# Fitting a nanobody to a Haemophilus DUF551 protein

The surface covered by this nanobody, on a DUF551 domain-containing protein from Haemophilus, was built from loops and strands. One loop carried two lysines, a strand alternated isoleucines with glutamates, and a further stretch presented valine, leucine and phenylalanine side chains.

Target sequence: MTAPSLAYQDAMNGIAILYDALSNAENELDKLKNAWIKCSNKAPKVGQKIIFLNDESGDVDVGIVKRIEIEPNHHDVFALTFKYAVVTNKGGEYIGIATHWQPLPAPPNDE

Starting nanobody: QLQLQESGPGLVKPSETLSLTCTVSGGSIDSDDYVYGWIRQPPGKGLEWIGHIYNGPNTYYNPSLENRVTISVDTSKNQFSLKLSSVTAADTAVYYCARIALDPSEEPHRGQGTLVTVSS

Backbone model:
Amino acid sequence: MTAPSLAYQDAMNGIAILYDALSNAENELDKLKNAWIKCSNKAPKVGQKIIFLNDESGDVDVGIVKRIEIEPNHHDVFALTFKYAVVTNKGGEYIGIATHWQPLPAPPNDE
Amino acid sequence: QLQLQESGPGLVKPSETLSLTCTVSGGSIDSDDYVYGWIRQPPGKGLEWIGHIYNGPNTYYNPSLENRVTISVDTSKNQFSLKLSSVTAADTAVYYCARIALDPSEEPHRGQGTLVTVSS
């Protein structure tokens, strides 16, 4: 069995570097496409305007968090399980339930 | 540094209202990042969640207690309070106040606890 030439080894190292870069870029693209935040991982704040997956309509909607549904953790009552956010329109009228949400994008900064 | 301290009467008569106050120092209670609550431990029993308050009007109570419990906030004194009405001997417990972050990676903080005995 002969060892690969130095030029071959250099080419294989270059391919590995490119493969790692591609994998990292694909992972970052997946994060951007799947930027949803689960309420159980990080709850939105009451009064916050959010983009959310509306469980009642099946649509992506915008609304204001009215309250966060929580329950005590059965293993540690000093910990909470956050389940979902109750979301209203600007006038306080109920429009749906969010288990997943995103913050609104910042306004464009042309200044 | 953050500290939570329970205060109130250690002895309450049956049928009266148990009233406790938690004073928060080293941090503002007027923050959207935290939920404030009360937990108790009856003698020889496990911990029991009483309820929480978030952002002033949003309260969450243990269903077994919800008819008798009120939690409120006084931001000017950096305090939150527990009122439990119509107490019986079953309400004798060590009562803890707590601050729990909405970010679950952040550890909760609790007071040292205060014993409240319900007795004639």
């Amino acid at each position: 069995m002969t060892a690969p030439s130095l030029a071959y080894q250099d080419a294989m190292n270059g391919i590995a570097i490119l493969y790692d870069a591609l994998s990292n870029a694909e992972n970052e693209l997946d994060k951007l496409k799947n930027a949803w935040i689960k309420c159980s991982n990080k709850a939105p704040k009451v009064g916050q305007k959010i983009i959310f997956l509306n469980d009642e309509s099946g649509d992506v909607d915008v609304g204001i968090v009215k309250r966060i549904e929580i329950e005590p953790n059965h293993h540690d009552v000093f910990a909470l399980t956050f389940k979902y956010a109750v979301v209203t329109n600007k006038g306080g009228e109920y429009i749906g339930i969010a288990t997943h949400w995103q913050p609104l994008p910042a306004p464009p900064n042309d200044e | 540094q953050l500290q939570l301290q329970e205060s109130g009467p250690g002895l309450v008569k049956p049928s009266e209202t148990l009233s406790l106050t938690c004073t928060v120092s080293g941090g503002s209670i007027d923050s959207d990042d935290y939920v404030y609550g009360w937990i108790r431990q009856p003698p020889g029993k496990g911990l029991e969640w009483i309820g929480h308050i978030y952002n002033g009007p949003n309260t969450y109570y243990n269903p077994s207690l919800e008819n008798r419990v009120t939690i409120s906030v006084d931001t000017s004194k950096n305090q939150f309070s527990l009122k439990l009405s119509s107490v019986t001997a079953a309400d004798t417990a060590v009562y803890y106040c707590a601050r729990i972050a909405l970010d679950p990676s952040e550890e909760p903080h609790r007071g040292q606890g205060t014993l409240v005995t319900v007795s004639s």

All structures and outcomes here were predicted computationally, and none was tested by experiment. Residues are numbered sequentially along each chain, without an antibody numbering scheme. Each candidate carried mutations in the nanobody and was compared with the parent, the best design up to that point.

## CDR2 and the surrounding contacts

The first candidate, Y54F, removed the hydroxyl from Tyr54, a CDR2 residue that rested against the target's Val46. It ranked worse than the parent and could not be placed confidently on the target. The hydroxyl therefore seemed to matter, although the parent's contacts did not show why.

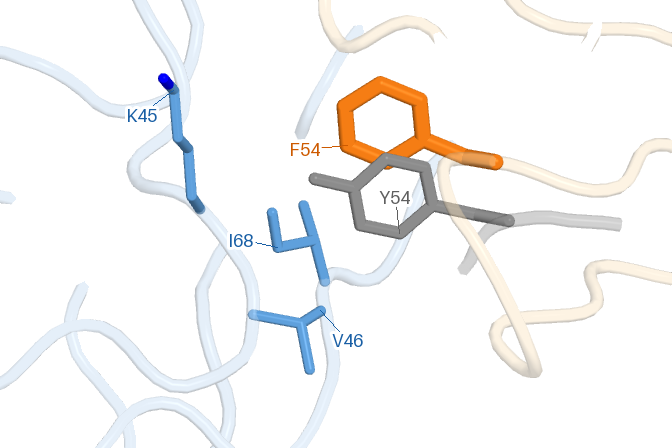
Y54F, with the old side chain in gray, the new one in orange, and target residues Lys45, Val46 and Ile68 in blue. These views use one predicted model apiece and draw its polar contacts as dashes; a bond that most other predictions lack is treated as absent in the text.

Y54S removed the same ring from the target's Val46, while A98G took away a CDR3 methyl group that touched the target's Phe78. Predicted affinity decreased, and no reliable pose emerged. Lost packing was a plausible cause, but it could have involved either site.

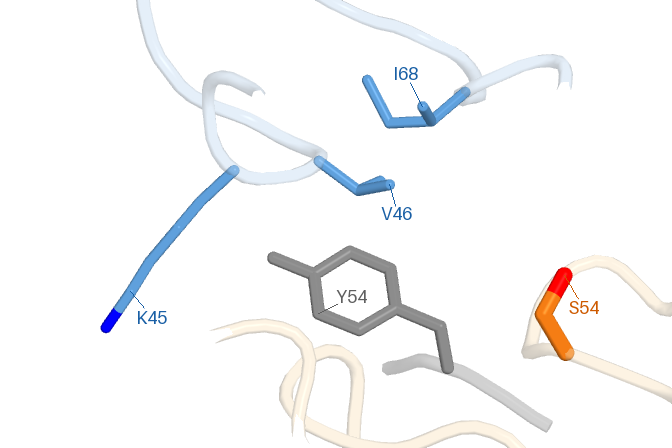
Y54S beside target residues Lys45, Val46 and Ile68.

Y54H and Y60F changed two CDR2 tyrosines. Tyr54 lay on the target's Val46, while Tyr60 packed against the target's Ile68 and Ile70 and hydrogen-bonded to the Ile68 backbone. The candidate ranked about the same, so the parent was kept. His54 only grazed the target's Val46, Ile68 and Ile70, and Phe60 lay against Glu69 and Ile70 with no hydrogen bond. That bond appeared dispensable, at least in this combination.

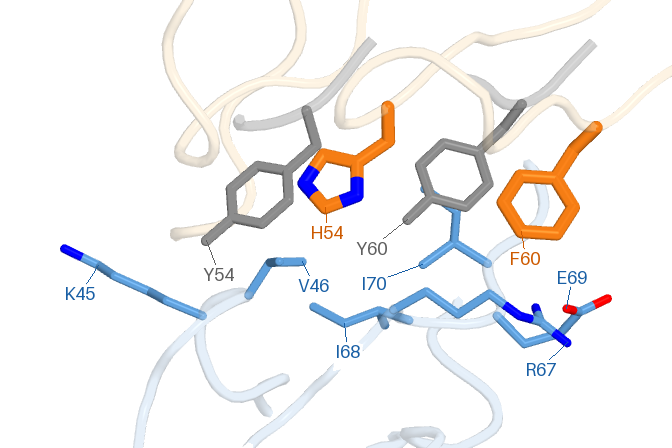
Y54H and Y60F near target residues Val46, Ile68, Glu69 and Ile70.

D33Y, Y54W and A98Y enlarged a residue in each CDR. Asp33 had formed a salt bridge with the target's Lys45, while Tyr54 and Ala98 had touched its Val46 and Phe78, respectively. This candidate was predicted to bind worse. Its placement was uncertain, so the cost of the lost charge could not be separated from possible crowding.

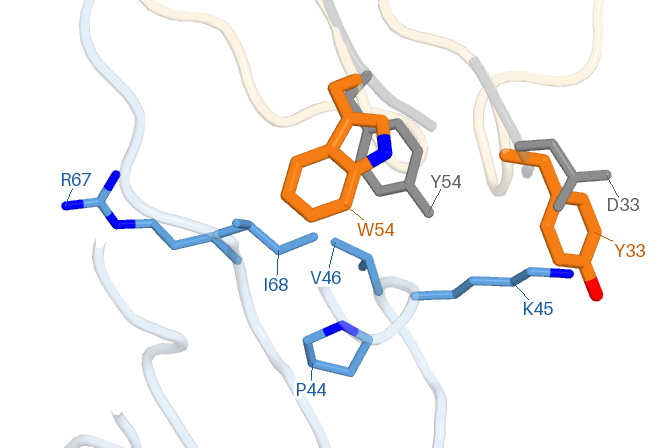
Y54W and D33Y, superimposed on the parent's pose, near target residues Lys45, Val46 and Ile68.

D33W also replaced the aspartate paired with the target's Lys45. It came with I100M and P108M in CDR3, where both old residues touched the target's Phe78 and Ile100 also reached Leu80. Predicted affinity was essentially unchanged, and the parent remained. Trp33 packed against the target's Lys45, Met100 against Leu80 and Met108 against Phe78. New packing elsewhere may have offset the loss of the salt bridge and of the binder's Tyr60 hydrogen bond.

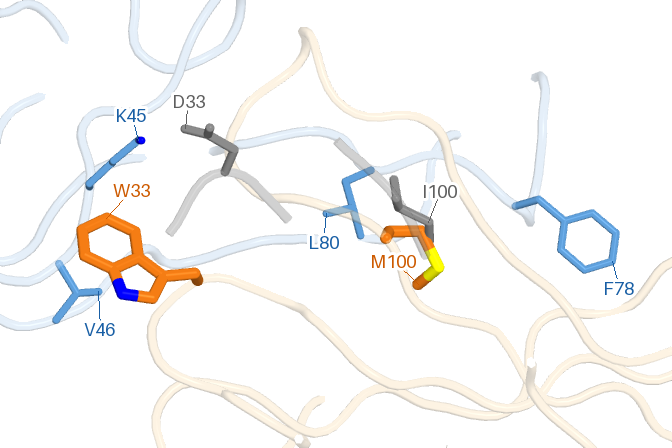
I100M and D33W with target residues Lys45, Val46, Phe78 and Leu80.

## CDR3 along the lysine-bearing loop

P104A replaced a CDR3 proline that leaned on the target's Asn41. The candidate ranked far better and became the parent. Ala104 kept that contact and added a backbone-to-backbone hydrogen bond with Asn41, and the binder's Leu102 made a similar bond with the target's Ala43. Proline lacks an amide hydrogen and restricts the chain, so its removal probably let CDR3 pair with the target's backbone. The binder's Asp32 also gained a salt bridge to Lys45 and its Val35 reached Phe82, while its Ala98 and Ile100 lost contact with Phe78.

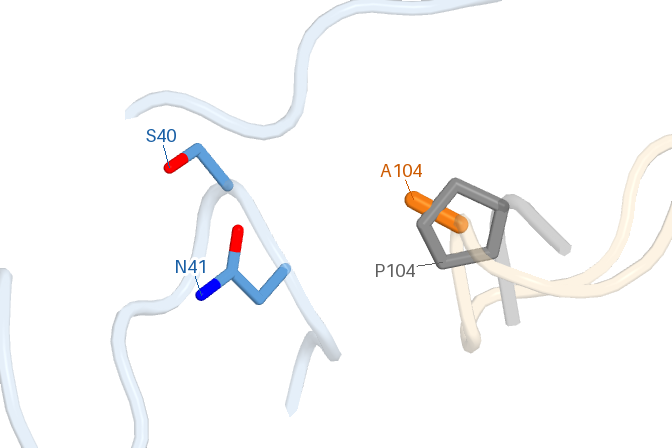
P104A beside target residues Ser40 and Asn41.

A101S and L102I altered adjacent CDR3 residues. Ala101 only brushed the target's Phe82, whereas Leu102, besides its backbone bond, packed against the target's Ala43, Lys45 and Phe82. Predicted affinity decreased sharply, and no dependable pose was found. The more extensive contacts of Leu102 made its mutation the likelier cause, though this pair alone could not establish that.

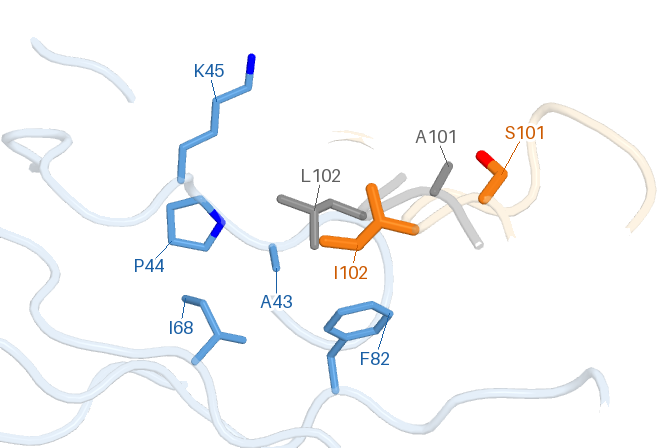
L102I and A101S near target residues Ala43, Lys45 and Phe82.

The next candidate paired L102I, at that same packed leucine, with N55G, at a CDR2 asparagine in faint contact with the target's Val46. It ranked far worse, again without a trustworthy pose. Glycine might have loosened CDR2, but suspicion fell mainly on the mutation that the two candidates shared.

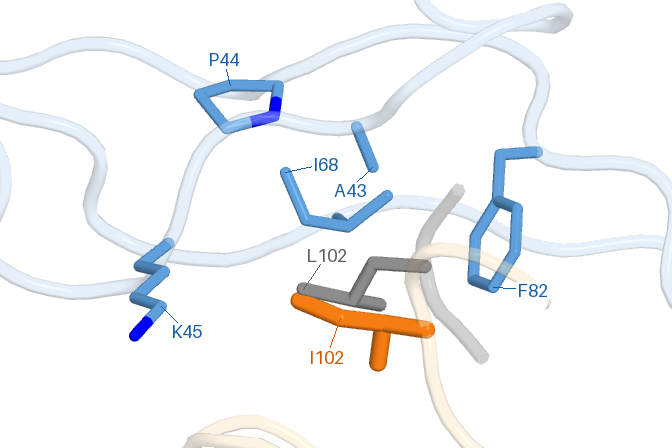
L102I among target residues Ala43, Lys45, Ile68 and Phe82.

## The charged patches facing CDR2 and CDR1

Y60K, I100V and A101S were made together. Tyr60 bonded to the target's Ile68 backbone and packed against its Ile70, while Ile100 touched the target's Leu80 and Ala101 skimmed its Phe82. The candidate was predicted to bind better, and all three mutations were carried forward. Lys60 formed salt bridges with the target's Glu69 and Glu71 and a hydrogen bond to its Ile70 backbone. Val100 and Ser101 merely kept the old contacts. Matching a positive charge to the acidic strand was the likeliest source of the gain, although it was not tested alone.

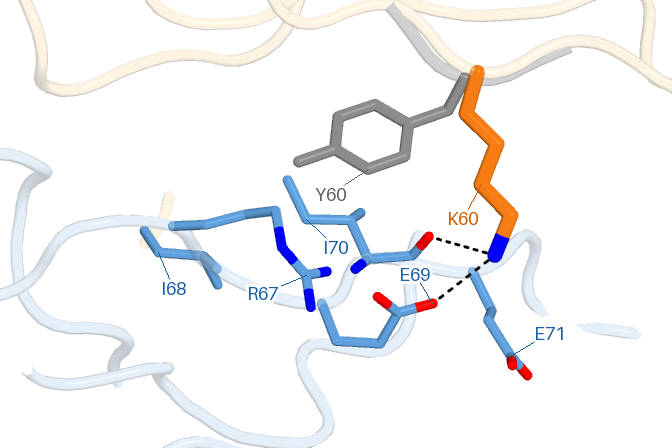
Y60K along the target segment from Arg67 to Glu71.

In CDR1, D32L replaced an aspartate that now simply packed against the target's Lys45, and Y36W replaced a tyrosine with no consistent target contact. Predicted affinity increased, making this the new parent. Leu32 also lay against Lys45, while Trp36 made no lasting contact. A lysine has a long hydrocarbon stem beneath its charge, which may have suited a leucine neighbor.

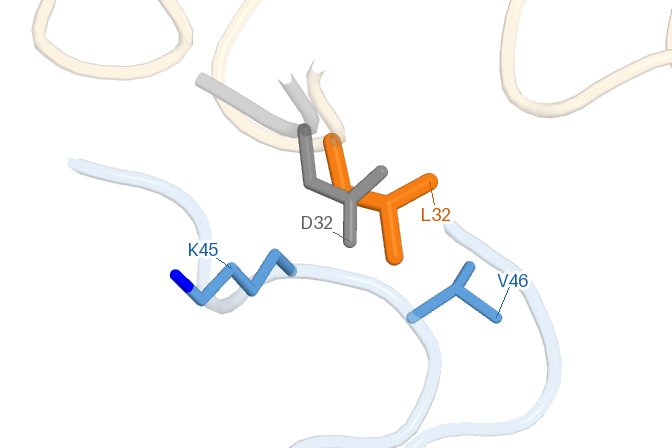
D32L beside target residues Lys45 and Val46.

D33W, K60Q and V100L came next. Asp33 formed a salt bridge with the target's Lys45, Lys60 paired with its Glu69 and Glu71, and Val100 touched its Leu80. The combination ranked worse. Trp33 packed against Lys45 and Gln60 retained the hydrogen bond to the target's Ile70 backbone, but the salt bridges were gone. Added packing, including that of Leu100 against the target's Phe78, apparently did not compensate.

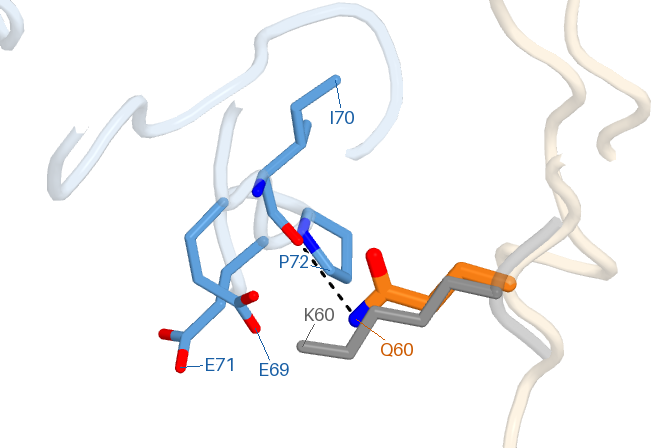
K60Q with target residues Glu69, Ile70, Glu71 and Pro72.

## Side chains in the middle of CDR3

A104S added a hydroxyl to the alanine that packed against the target's Asn41 and shared a backbone bond with it. The ranking hardly moved, and alanine was retained. Ser104 preserved both contacts and added hydrogen bonds to the backbone of the target's Ser40 and Asn41. These may only have repaid the cost of taking the hydroxyl out of water.

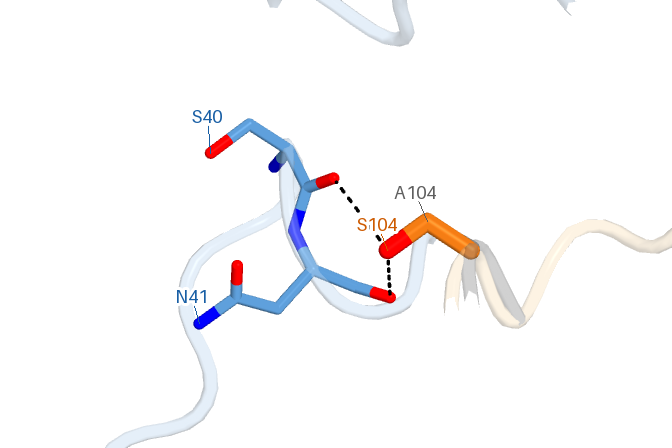
A104S next to target residues Ser40 and Asn41.

L102I was then made alone, in a parent whose leucine touched the target's Ala43, Lys45, Ile68 and Phe82. It was predicted to bind far worse. Ile102 kept the backbone bond and the packing against Ala43 and Phe82, but no longer reached Lys45 or Ile68. The binder's Tyr54 also lost a hydrogen bond to the target's Val46 backbone. Isoleucine branches closer to the backbone than leucine does, so the site seemed to demand a particular shape as well as hydrophobicity.

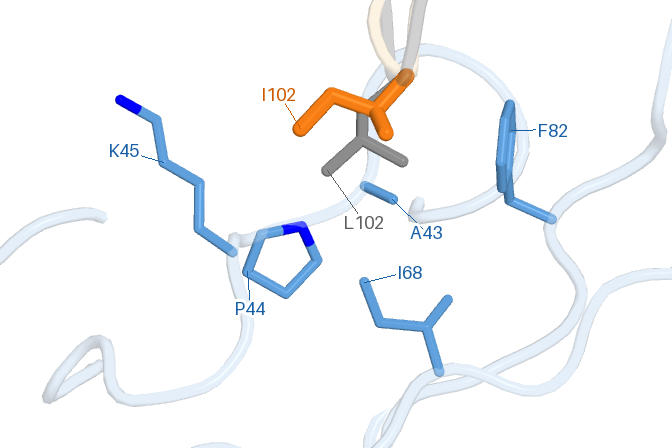
L102I with target residues Ala43, Lys45, Ile68 and Phe82.

L32D and L102I together changed two leucines that touched the target's Lys45, one from CDR1 and one from CDR3. A large decrease in predicted affinity followed, and the complex could not be modelled with confidence. The isoleucine could have accounted for this alone, leaving the aspartate's share unclear.

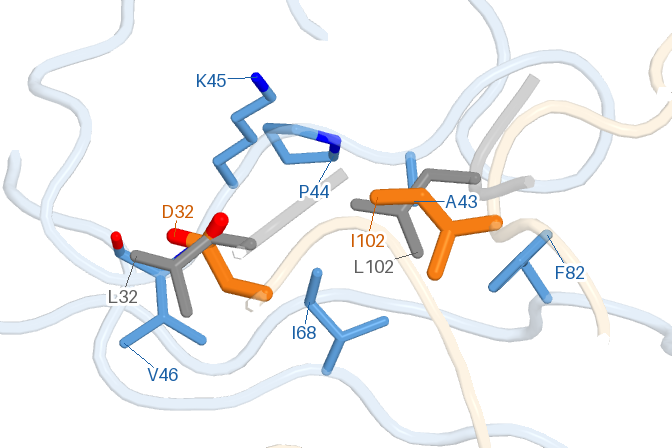
L102I and L32D around target residues Ala43, Lys45, Val46 and Phe82.

## Contacts across the three CDRs

K60Y and D103G replaced the lysine that bridged the target's Glu69 and Glu71 and an aspartate that rested on its Lys42. The candidate ranked far worse. Tyr60 made only glancing contact with the target's Glu69 and Ile70, and Gly103 had no persistent partner. The missing salt bridges probably contributed, and glycine may also have made CDR3 too flexible.

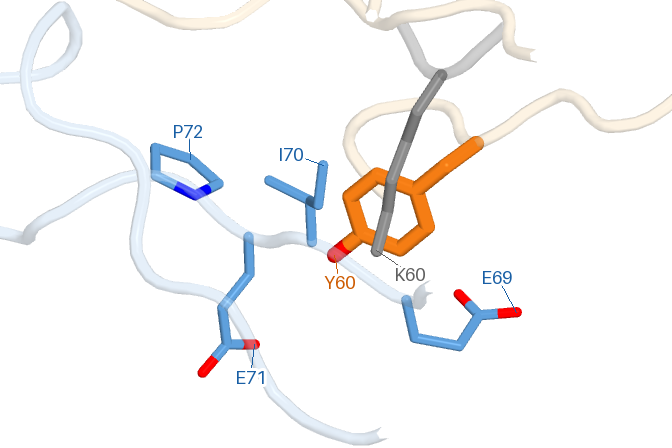
K60Y facing target residues Glu69, Ile70 and Glu71.

D103S changed the same aspartate beside the target's Lys42, while P108Y replaced a proline lying on its Phe78 and Ala79. Binding was predicted to be far worse. Ser103 scarcely reached Lys42, whereas Tyr108 kept the proline's contacts and added packing and a hydrogen bond with the target's Asp76. Elsewhere, the binder's Val35, Ile39 and Leu102 lost contact with the target's Phe82, Val77 and Lys45, respectively, suggesting that the pair had disturbed the wider fit.

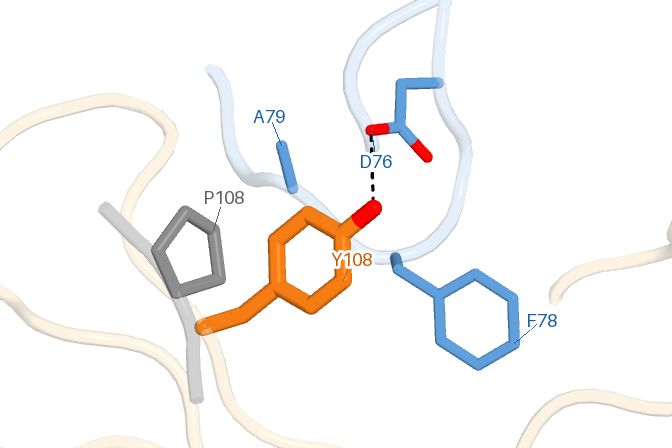
P108Y near target residues Asp76, Phe78 and Ala79.

L32W, H52Q and S101I spanned all three CDRs. Leu32 touched the target's Lys45, His52 packed against its Ile70 and Leu80, and Ser101 lightly met its Phe82. Predicted affinity decreased greatly. With no credible pose, there were no new contacts to show which mutation was responsible.

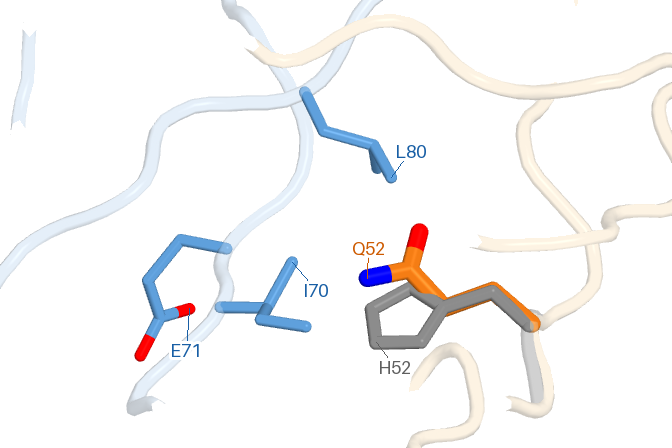
H52Q, superimposed on the parent's pose, with target residues Ile70, Glu71 and Leu80.

L32D alone restored the original aspartate where leucine lay against the target's Lys45, leaving the binder's Trp36 in place. It ranked worse, even though Asp32 both packed against the lysine and formed a salt bridge with it. This isolated a benefit of Leu32. Perhaps, with the binder's Asp33 already pairing with that lysine, nonpolar contact was worth more than a second negative charge.

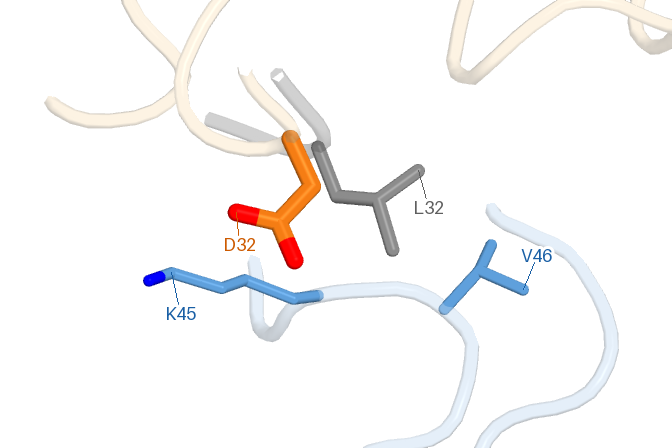
L32D beside target residues Lys45 and Val46.

## The whole interface

The best design was the parent established by D32L and Y36W, which also carried Y60K, I100V, A101S and P104A. It ranked far better than the starting nanobody, and its interface was predicted with confidence.

Final sequence: QLQLQESGPGLVKPSETLSLTCTVSGGSIDSLDYVWGWIRQPPGKGLEWIGHIYNGPNTKYNPSLENRVTISVDTSKNQFSLKLSSVTAADTAVYYCARVSLDASEEPHRGQGTLVTVSS

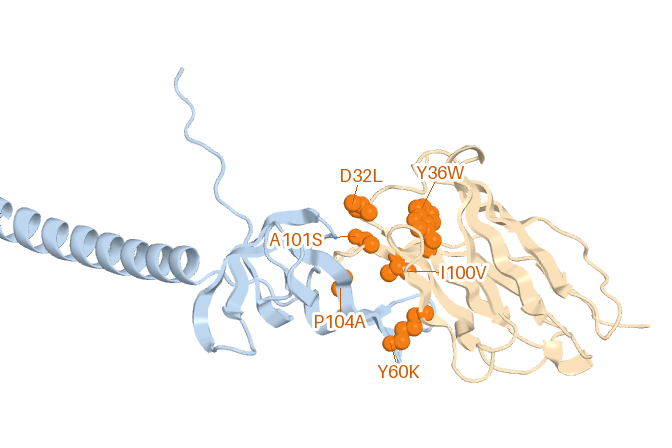
The final complex, with the target in pale blue, the nanobody in pale orange and the side chains that differ from the start as orange spheres.

The predictions favored a CDR3 whose backbone could pair with the target's Asn41 and Ala43. That called for a small residue, alanine or serine, at binder position 104, and for leucine at 102. They also favored lysine at binder position 60, facing the target's Glu69 and Glu71, and a combination of Leu32 and Asp33 around the target's Lys45.

Tyrosine was never bettered at binder position 54, where in the final model it packed against the target's Val46, Ile68 and Ile70 and bonded to the Val46 backbone. The binder's Val35, His52, Val100 and Pro108, with framework residues including Ile39 and Leu47, covered the hydrophobic stretch from the target's Val77 to Phe82, though none was tested singly.

The clearest things to avoid in the binder were proline at 104, isoleucine at 102, phenylalanine at 54 and aspartate at 32. Replacing Lys60 or Asp103 was also disfavored, but only ever alongside other mutations. Overall, the predictions favored backbone pairing, closely fitted nonpolar side chains and well-placed charges over simply adding hydrogen bonds or bulk.